User: The target is a cystatin domain-containing protein from Brachionus, possibly just one domain of it, and the starting design is a 93-residue minibinder.

Target: MKIQFLIFLSLAALAYGKSQCVQSESHESEQSENLHVGNQKPLSIEELNLDTIIQTALNATHLYNLQDNSTKNYYKLVCIKSGTSQLVAGVIYRLNVTLQKTECLKSDLFGENLESGDDSGLLSMRSLDNIENCKLSTETQDIVLKVLSTPWKKVFYQLV

Starting design: NEKFTDFEIQSRAAALLGITYAMKKQFPGDKEIKKLYKESLEFVKKKAKKNKQYKKALDAFYKIKKNIGEISFEAYLEAKEDLKELFKKLKKQ

Folding the sequences together gives this model.
């Protein structure tokens, strides 16, 4: 009984996209961050592990899956390698991520219309749990997710 | 428009603090932004004593504060009123 409870807690942590691949990408020794107002600023290792950044990456990954027509399979976020932020009327994040192909079809997870979330447009806990239950294939891809965050608006995230 | 989810509270409170702080640093003559930042910080600190989502927002803000980038003048003009409205909405939760 107690062992099963501990197993469920571990799976729940994985369902929130707790990545182990966040690396020390402080090798970005090219610093133009002080040259221009409103320029892109590298995210530190500490920032990449923040819940807000992980949730941004999870939701941006979801929007990518809904927008991508090149495959029927859902690709799961497994790594946030590095990224930048840029203050605009909101925040533009450019996140270098690794996605892993799941054996789940997008249509099986979200229906033929690929329904995203409802009122907020945010990825729900139920959807996260369903994605986390998908079997993984060996195929991965590295991409850059460019996402505008405007948390005070009805549309919280937009791929840009 | 009446009830924010836990994640909405956390993310909106963190954004309010981070962006008003950046505005305050870059536009110190804007007394309205200075006041908005101070009141928002005081509100979030008070809420964080009893609310986990505000505590997470406050902790995230302090971690990003060291590295908060600059905001353009155009983005400052565009977002200022939205941030005032955001603070009002958070207080109603």
């Amino acid at each position: 009984m107690k062992i099963q409870f501990l197993i469920f807690l571990s799976l729940a942590a994985l369902a929130y996209g707790k990545s182990q691949c966040v690396q020390s990408e402080s090798h970005e020794s090219e610093q133009s961050e002080n040259l221009h107002v409103g320029n892109q600023k590298p995210l530190s290792i500490e920032e990449l592990n923040l819940d807000t950044i992980i949730q941004t990456a999870l939701n941006a990954t979801h929007l990518y899956n809904l927008q991508d027509n090149s495959t029927k399979n859902y690709y799961k976020l497994v790594c946030i390698k590095s990224g930048t932020s840029q203050l605009v009327a909101g925040v533009i994040y450019r996140l270098n991520v690794t996605l892993q192909k799941t054996e789940c079809l997008k249509s099986d997870l979200f229906g033929e219309n690929l329904e995203s979330g409802d009122d907020s447009g945010l990825l729900s806990m139920r959807s996260l749990d369903n994605i986390e239950n998908c079997k993984l294939s060996t195929e991965t891809q590295d991409i850059v997710l460019k996402v505008l965050s405007t948390p005070w608006k009805k549309v919280f995230y937009q791929l840009v | 428009n009446e009830k924010f989810t836990d994640f909405e509270i956390q993310s909106r409170a963190a954004a309010l603090l981070g962006i008003t702080y950046a505005m305050k640093k870059q536009f110190p003559g804007d007394k309205e932004i200075k006041k908005l930042y101070k009141e928002s910080l005081e509100f979030v600190k008070k809420k964080a004593k009893k609310n986990k989502q505000y505590k997470k927002a406050l902790d995230a803000f302090y971690k990003i504060k060291k590295n908060i980038g600059e905001i353009s003048f155009e983005a400052y003009l565009e977002a200022k009123e939205d941030l005032k409205e955001l603070f009002k909405k958070l207080k109603k939760q």

How does the binder sit?

Reply: Its first helix lies against the target's Gln55, Leu122, Pro151, Trp152, Phe156 and Tyr157. Its third helix meets target Glu46, Glu47, Leu50 and Asp51, while a loop and its fourth helix cover target Leu87, Val88, Ala89 and Trp152. All structures and binding effects here are computed, not measured.

User: Binder Ser72, in a loop, only grazes target Val37 and Gly38. What does Ser72Phe do?

Reply: The design is predicted to bind more weakly, so the start remains the incumbent. No reliable placement emerges, leaving the cause uncertain; the loop may not accommodate a bulky ring.

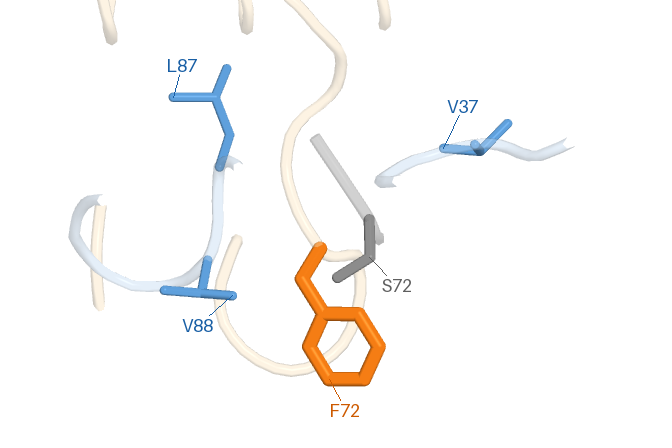
Ser72Phe, laid onto the earlier pose near target Val37, Leu87 and Val88, with the old side chain gray, the new one orange and target residues blue. These views use one predicted model apiece and draw its polar contacts as dashes; the text counts only contacts that most of the models share.

User: In the first helix, binder Phe7 rests against target Gln55, Leu122 and Tyr157. What about Phe7Glu?

Reply: It underperforms in silico and is dropped. Its position on the target is uncertain, but a charged carboxylate is probably a poor replacement for a ring covering partly nonpolar surface.

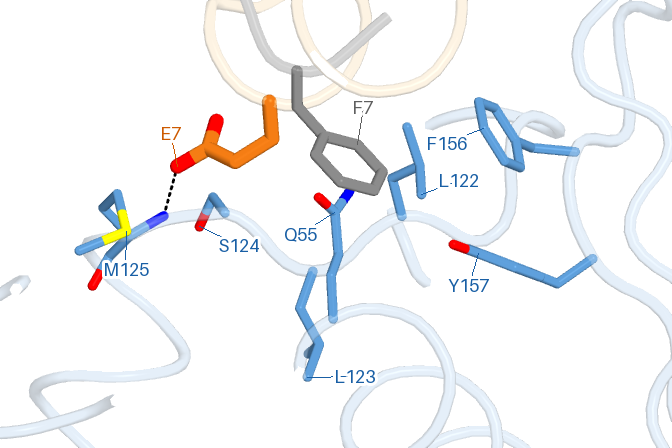
Phe7Glu with target Gln55, Leu122, Phe156 and Tyr157.

User: Binder Ile64, in the third helix, touches target Glu47. How does Ile64Thr fare?

Reply: This design is predicted to bind more tightly and becomes the incumbent. Thr64 keeps the contact, and binder Asn67 gains a hydrogen bond to Glu47. A smaller, polar neighbor may suit that acidic side chain.

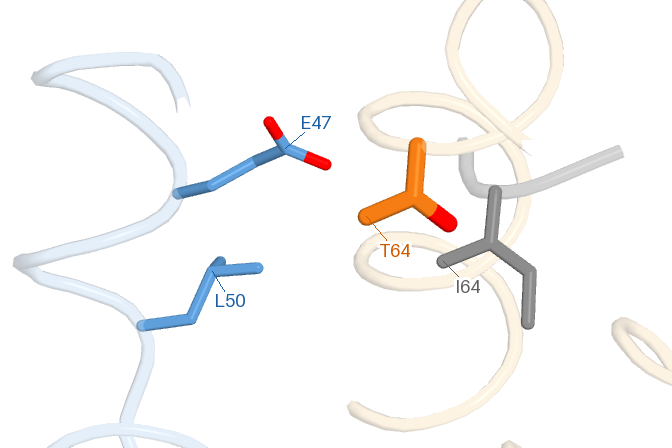
Ile64Thr beside target Glu47 and Leu50.

User: Binder Glu78, in the fourth helix, lies against target Ala89. And Glu78Met?

Reply: Predicted binding is weaker, so Glu78 stays. The model cannot place this design with confidence, and the original contact with alanine does not explain the loss.

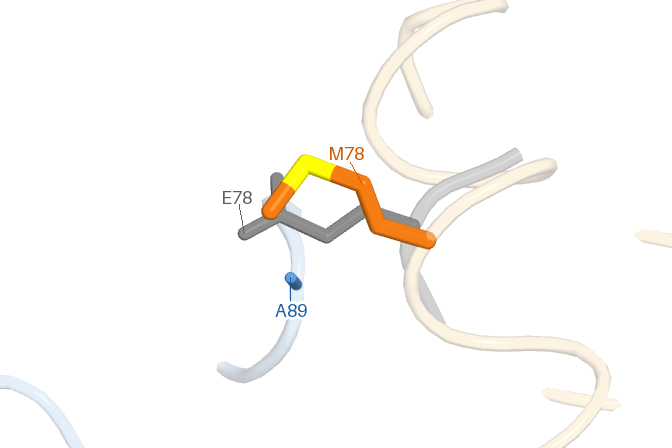
Glu78Met near target Ala89.

User: What if that same Ala89 neighbor changes by Glu78His?

Reply: It underperforms by a wide margin in silico, again without a dependable pose, and is discarded. Both replacements remove a negative charge, which might matter to the binder's own helix or to its placement.

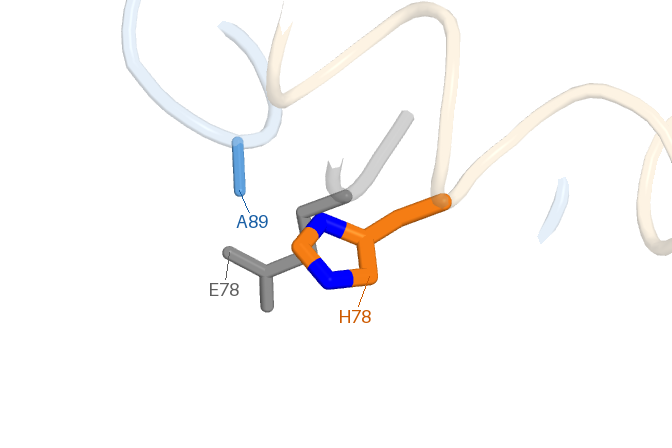
Glu78His near target Ala89.

User: The incumbent's Lys63, in the third helix, forms a salt bridge with target Glu46. What follows from Lys63Leu?

Reply: The design is predicted to bind much more tightly and takes over as incumbent. Leu63 nestles against target Glu46, Glu47 and Leu50. Binder Ala15 gains contact with target Trp152, while binder Glu8 leaves target Leu122 and Phe156, and binder Asn67 loses a hydrogen bond to the backbone of target Pro42. Covering Leu50 and the glutamates' hydrocarbon stems plausibly outweighs the salt bridge.

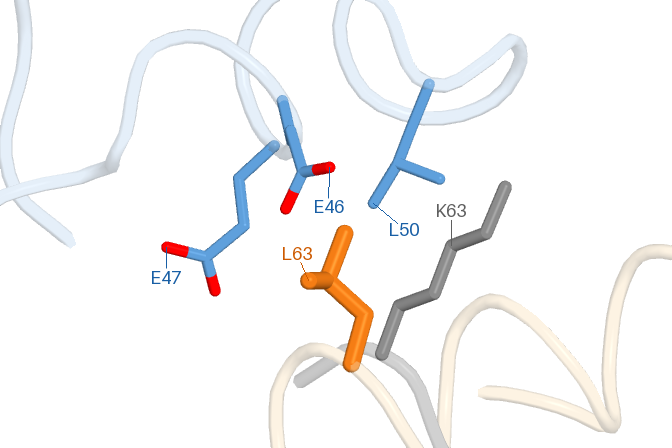
Lys63Leu among target Glu46, Glu47 and Leu50.

User: Binder Glu70, in a loop, brushes target Asn39 and Leu87. Does Glu70Lys matter?

Reply: Predicted binding is essentially unchanged, and the incumbent stands. Lysine makes the same glancing contacts, suggesting that charge matters little at this edge.

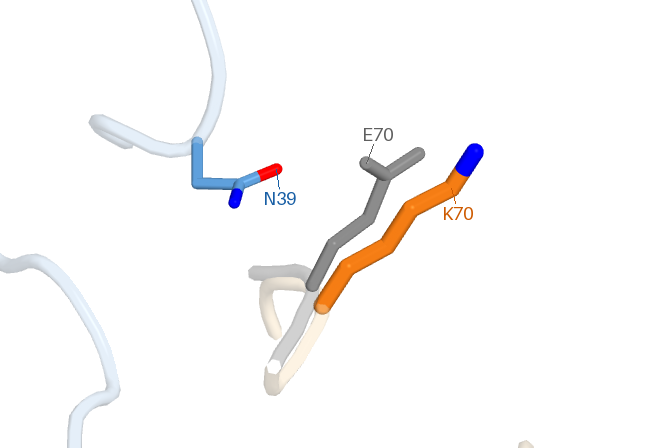
Glu70Lys near target Asn39.

User: Binder Phe7 now touches target Thr52, Gln55 and Phe156. How about Phe7Asn?

Reply: This design is predicted to bind far more weakly, with no trustworthy placement, so Phe7 stays. Neutral asparagine and charged glutamate both lose ground, which points to the missing ring more than to charge alone.

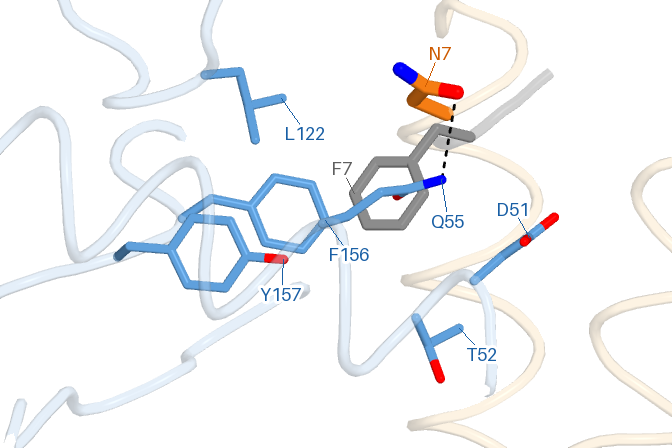
Phe7Asn with target Thr52, Gln55 and Phe156.

User: In the fourth helix, binder Leu86 leans on target Trp152. What happens with Leu86Trp?

Reply: It underperforms badly in silico and is set aside. Trp86 still touches Trp152, but binder Ala15 no longer does, and binder Glu8 regains target Leu122 and Phe156. The larger ring may disturb how the helices close around Trp152.

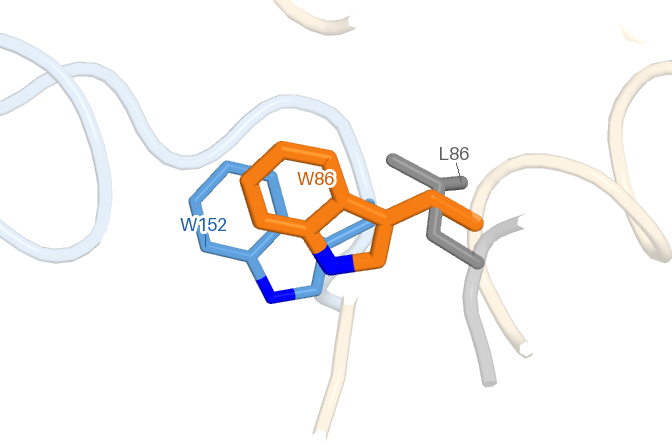
Leu86Trp beside target Trp152.

User: One turn away, binder Asp82 also touches target Trp152. And Asp82Tyr?

Reply: Weaker binding is predicted, so the incumbent holds. Tyr82 keeps that contact, but binder Ala15 again loses its own. Binder Glu8 and Arg12 reach target Phe156, and Arg12 hydrogen-bonds to the backbone of target Lys153. These additions apparently do not offset having another ring beside Trp152.

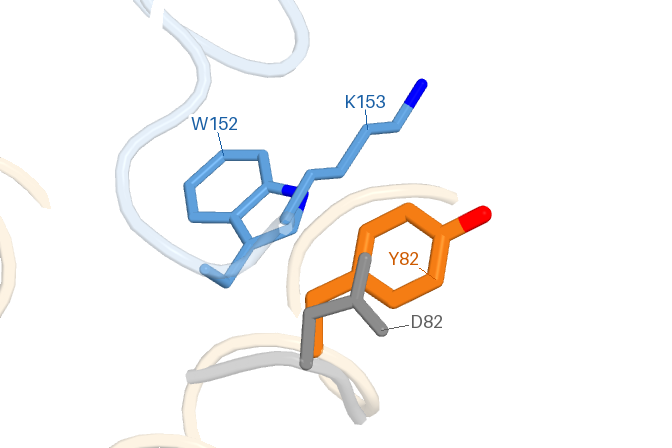
Asp82Tyr with target Trp152 and Lys153.

User: Binder Gln10, in the first helix, sits against target Thr52. What does Gln10Glu change?

Reply: In silico it performs about the same, and it is not kept. Glu10 still meets Thr52 but brings its negative charge near target Asp51, while binder Phe7 gains target Tyr157. Any repulsion seems small or compensated.

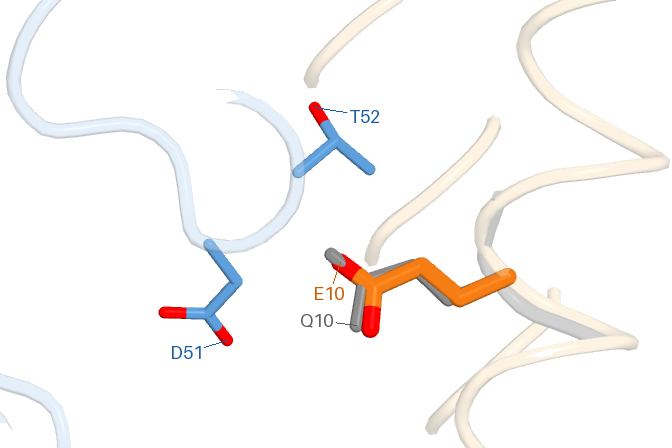
Gln10Glu near target Asp51 and Thr52.

User: Binder Ile19, also in the first helix, contacts target Gly90 and Trp152. How does Ile19His do?

Reply: It outperforms the incumbent in silico and replaces it. His19 keeps both contacts, reaches target Leu87, and hydrogen-bonds to the backbone of target Val88 and Gly90. Binder Ile71 also gains Val88. Histidine probably suits the site because it can both fill space and pair with exposed backbone groups.

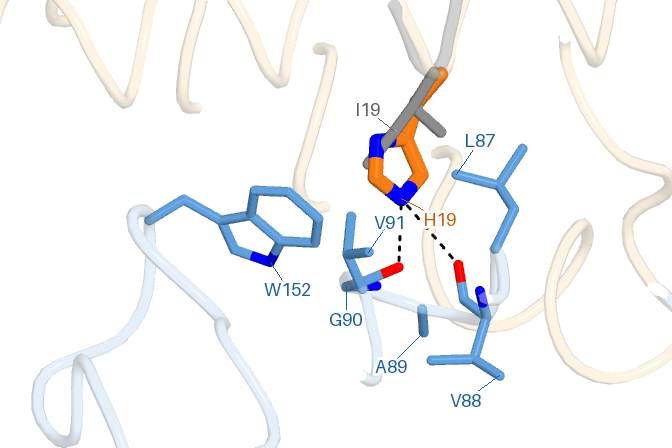
Ile19His with target Leu87, Val88, Gly90 and Trp152.

User: Binder Asn67, in a loop, now just skims target Lys41. What about Asn67Gln?

Reply: The prediction shows no real change in binding, so Asn67 stays. Glutamine grazes target Lys41 and Pro42, likely too lightly to matter.

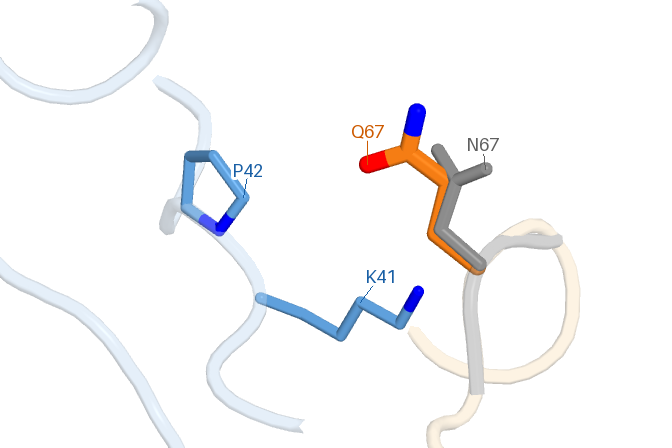
Asn67Gln near target Lys41 and Pro42.

User: In the first helix, binder Arg12 lies on target Pro151 and hydrogen-bonds to its backbone. And Arg12Asp?

Reply: The design is predicted to bind more weakly and is not carried forward. Asp12 still touches Pro151 but bonds to the backbone of target Trp152 instead, and binder Ala15 loses Pro151. Arginine's reach and ability to donate hydrogen bonds may seat this loop better.

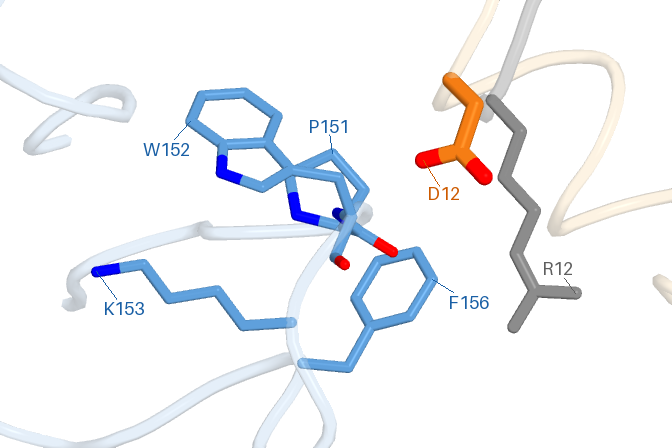
Arg12Asp with target Pro151, Trp152, Lys153 and Phe156.

User: Binder Ala60, in the third helix, touches target Leu50. What does Ala60Gly do?

Reply: It runs about level with the incumbent in silico and is not adopted. Glycine hardly reaches Leu50, so the methyl group seems dispensable, perhaps because binder Leu63 also covers that residue.

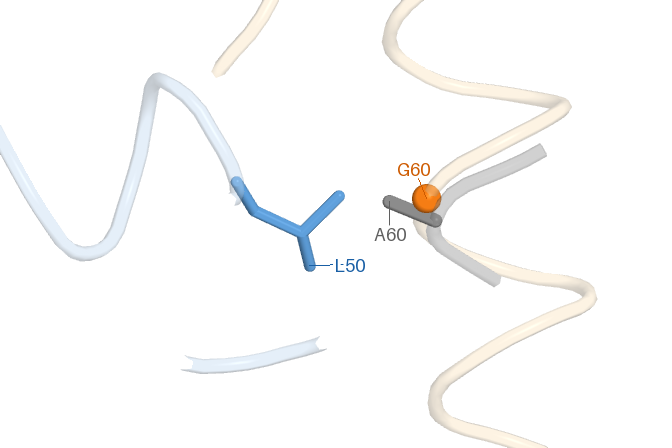
Ala60Gly beside target Leu50.

User: The incumbent's Asp82 both touches and hydrogen-bonds to target Trp152. How does Asp82Ile fare?

Reply: Predicted binding is about the same, and Asp82 remains. Ile82 keeps the contact without the hydrogen bond. Around Trp152, binder Arg12 gains contact and binder Leu83 loses it. Binder Ser11 shifts from target Phe156 to Pro151, and binder Glu8 reaches Phe156. Taken with the tyrosine result, this suggests size or shape matters more here than polarity.

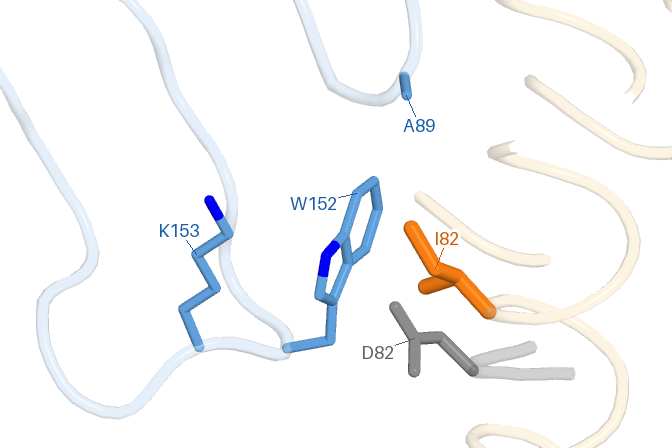
Asp82Ile with target Ala89, Trp152 and Lys153.

User: Which design is best overall?

Reply: The one carrying Ile64Thr, Lys63Leu and Ile19His. It far outperforms the start in silico, and its modelled interface is confident.

Final design: NEKFTDFEIQSRAAALLGHTYAMKKQFPGDKEIKKLYKESLEFVKKKAKKNKQYKKALDAFYLTKKNIGEISFEAYLEAKEDLKELFKKLKKQ

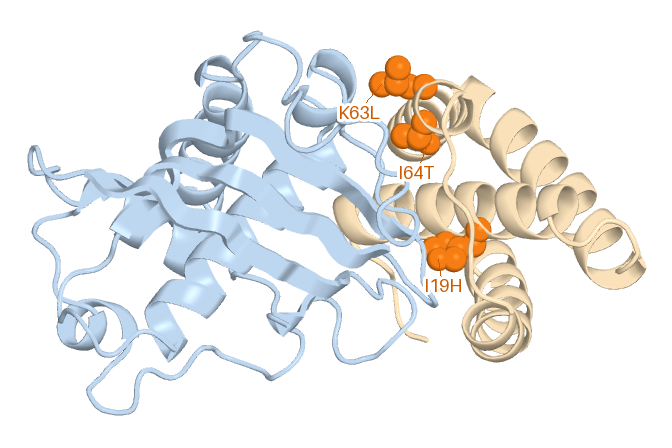
The final complex, with the target pale blue, the binder pale orange and side chains that differ from the start as orange spheres.

User: What does this target want from a binder?

Reply: The predictions favor leucine at binder position 63, covering target Leu50 and the neighboring glutamates, with a small polar threonine at 64 beside target Glu47. They favor histidine at 19, bonding to the backbone of target Val88 and Gly90, a phenylalanine ring at 7 against target Thr52, Gln55 and Phe156, and arginine at 12 by target Pro151. Glutamate is preferred at 78, for unclear reasons.

Target Trp152 appears best surrounded by moderately sized side chains: leucine at binder position 86, and aspartate or isoleucine at 82. Binder positions 10, 60, 67 and 70 tolerate the substitutions tried. The predictions argue against large aromatics at 72, 82 and 86, small polar or acidic residues at 7, aspartate at 12, and methionine or histidine at 78.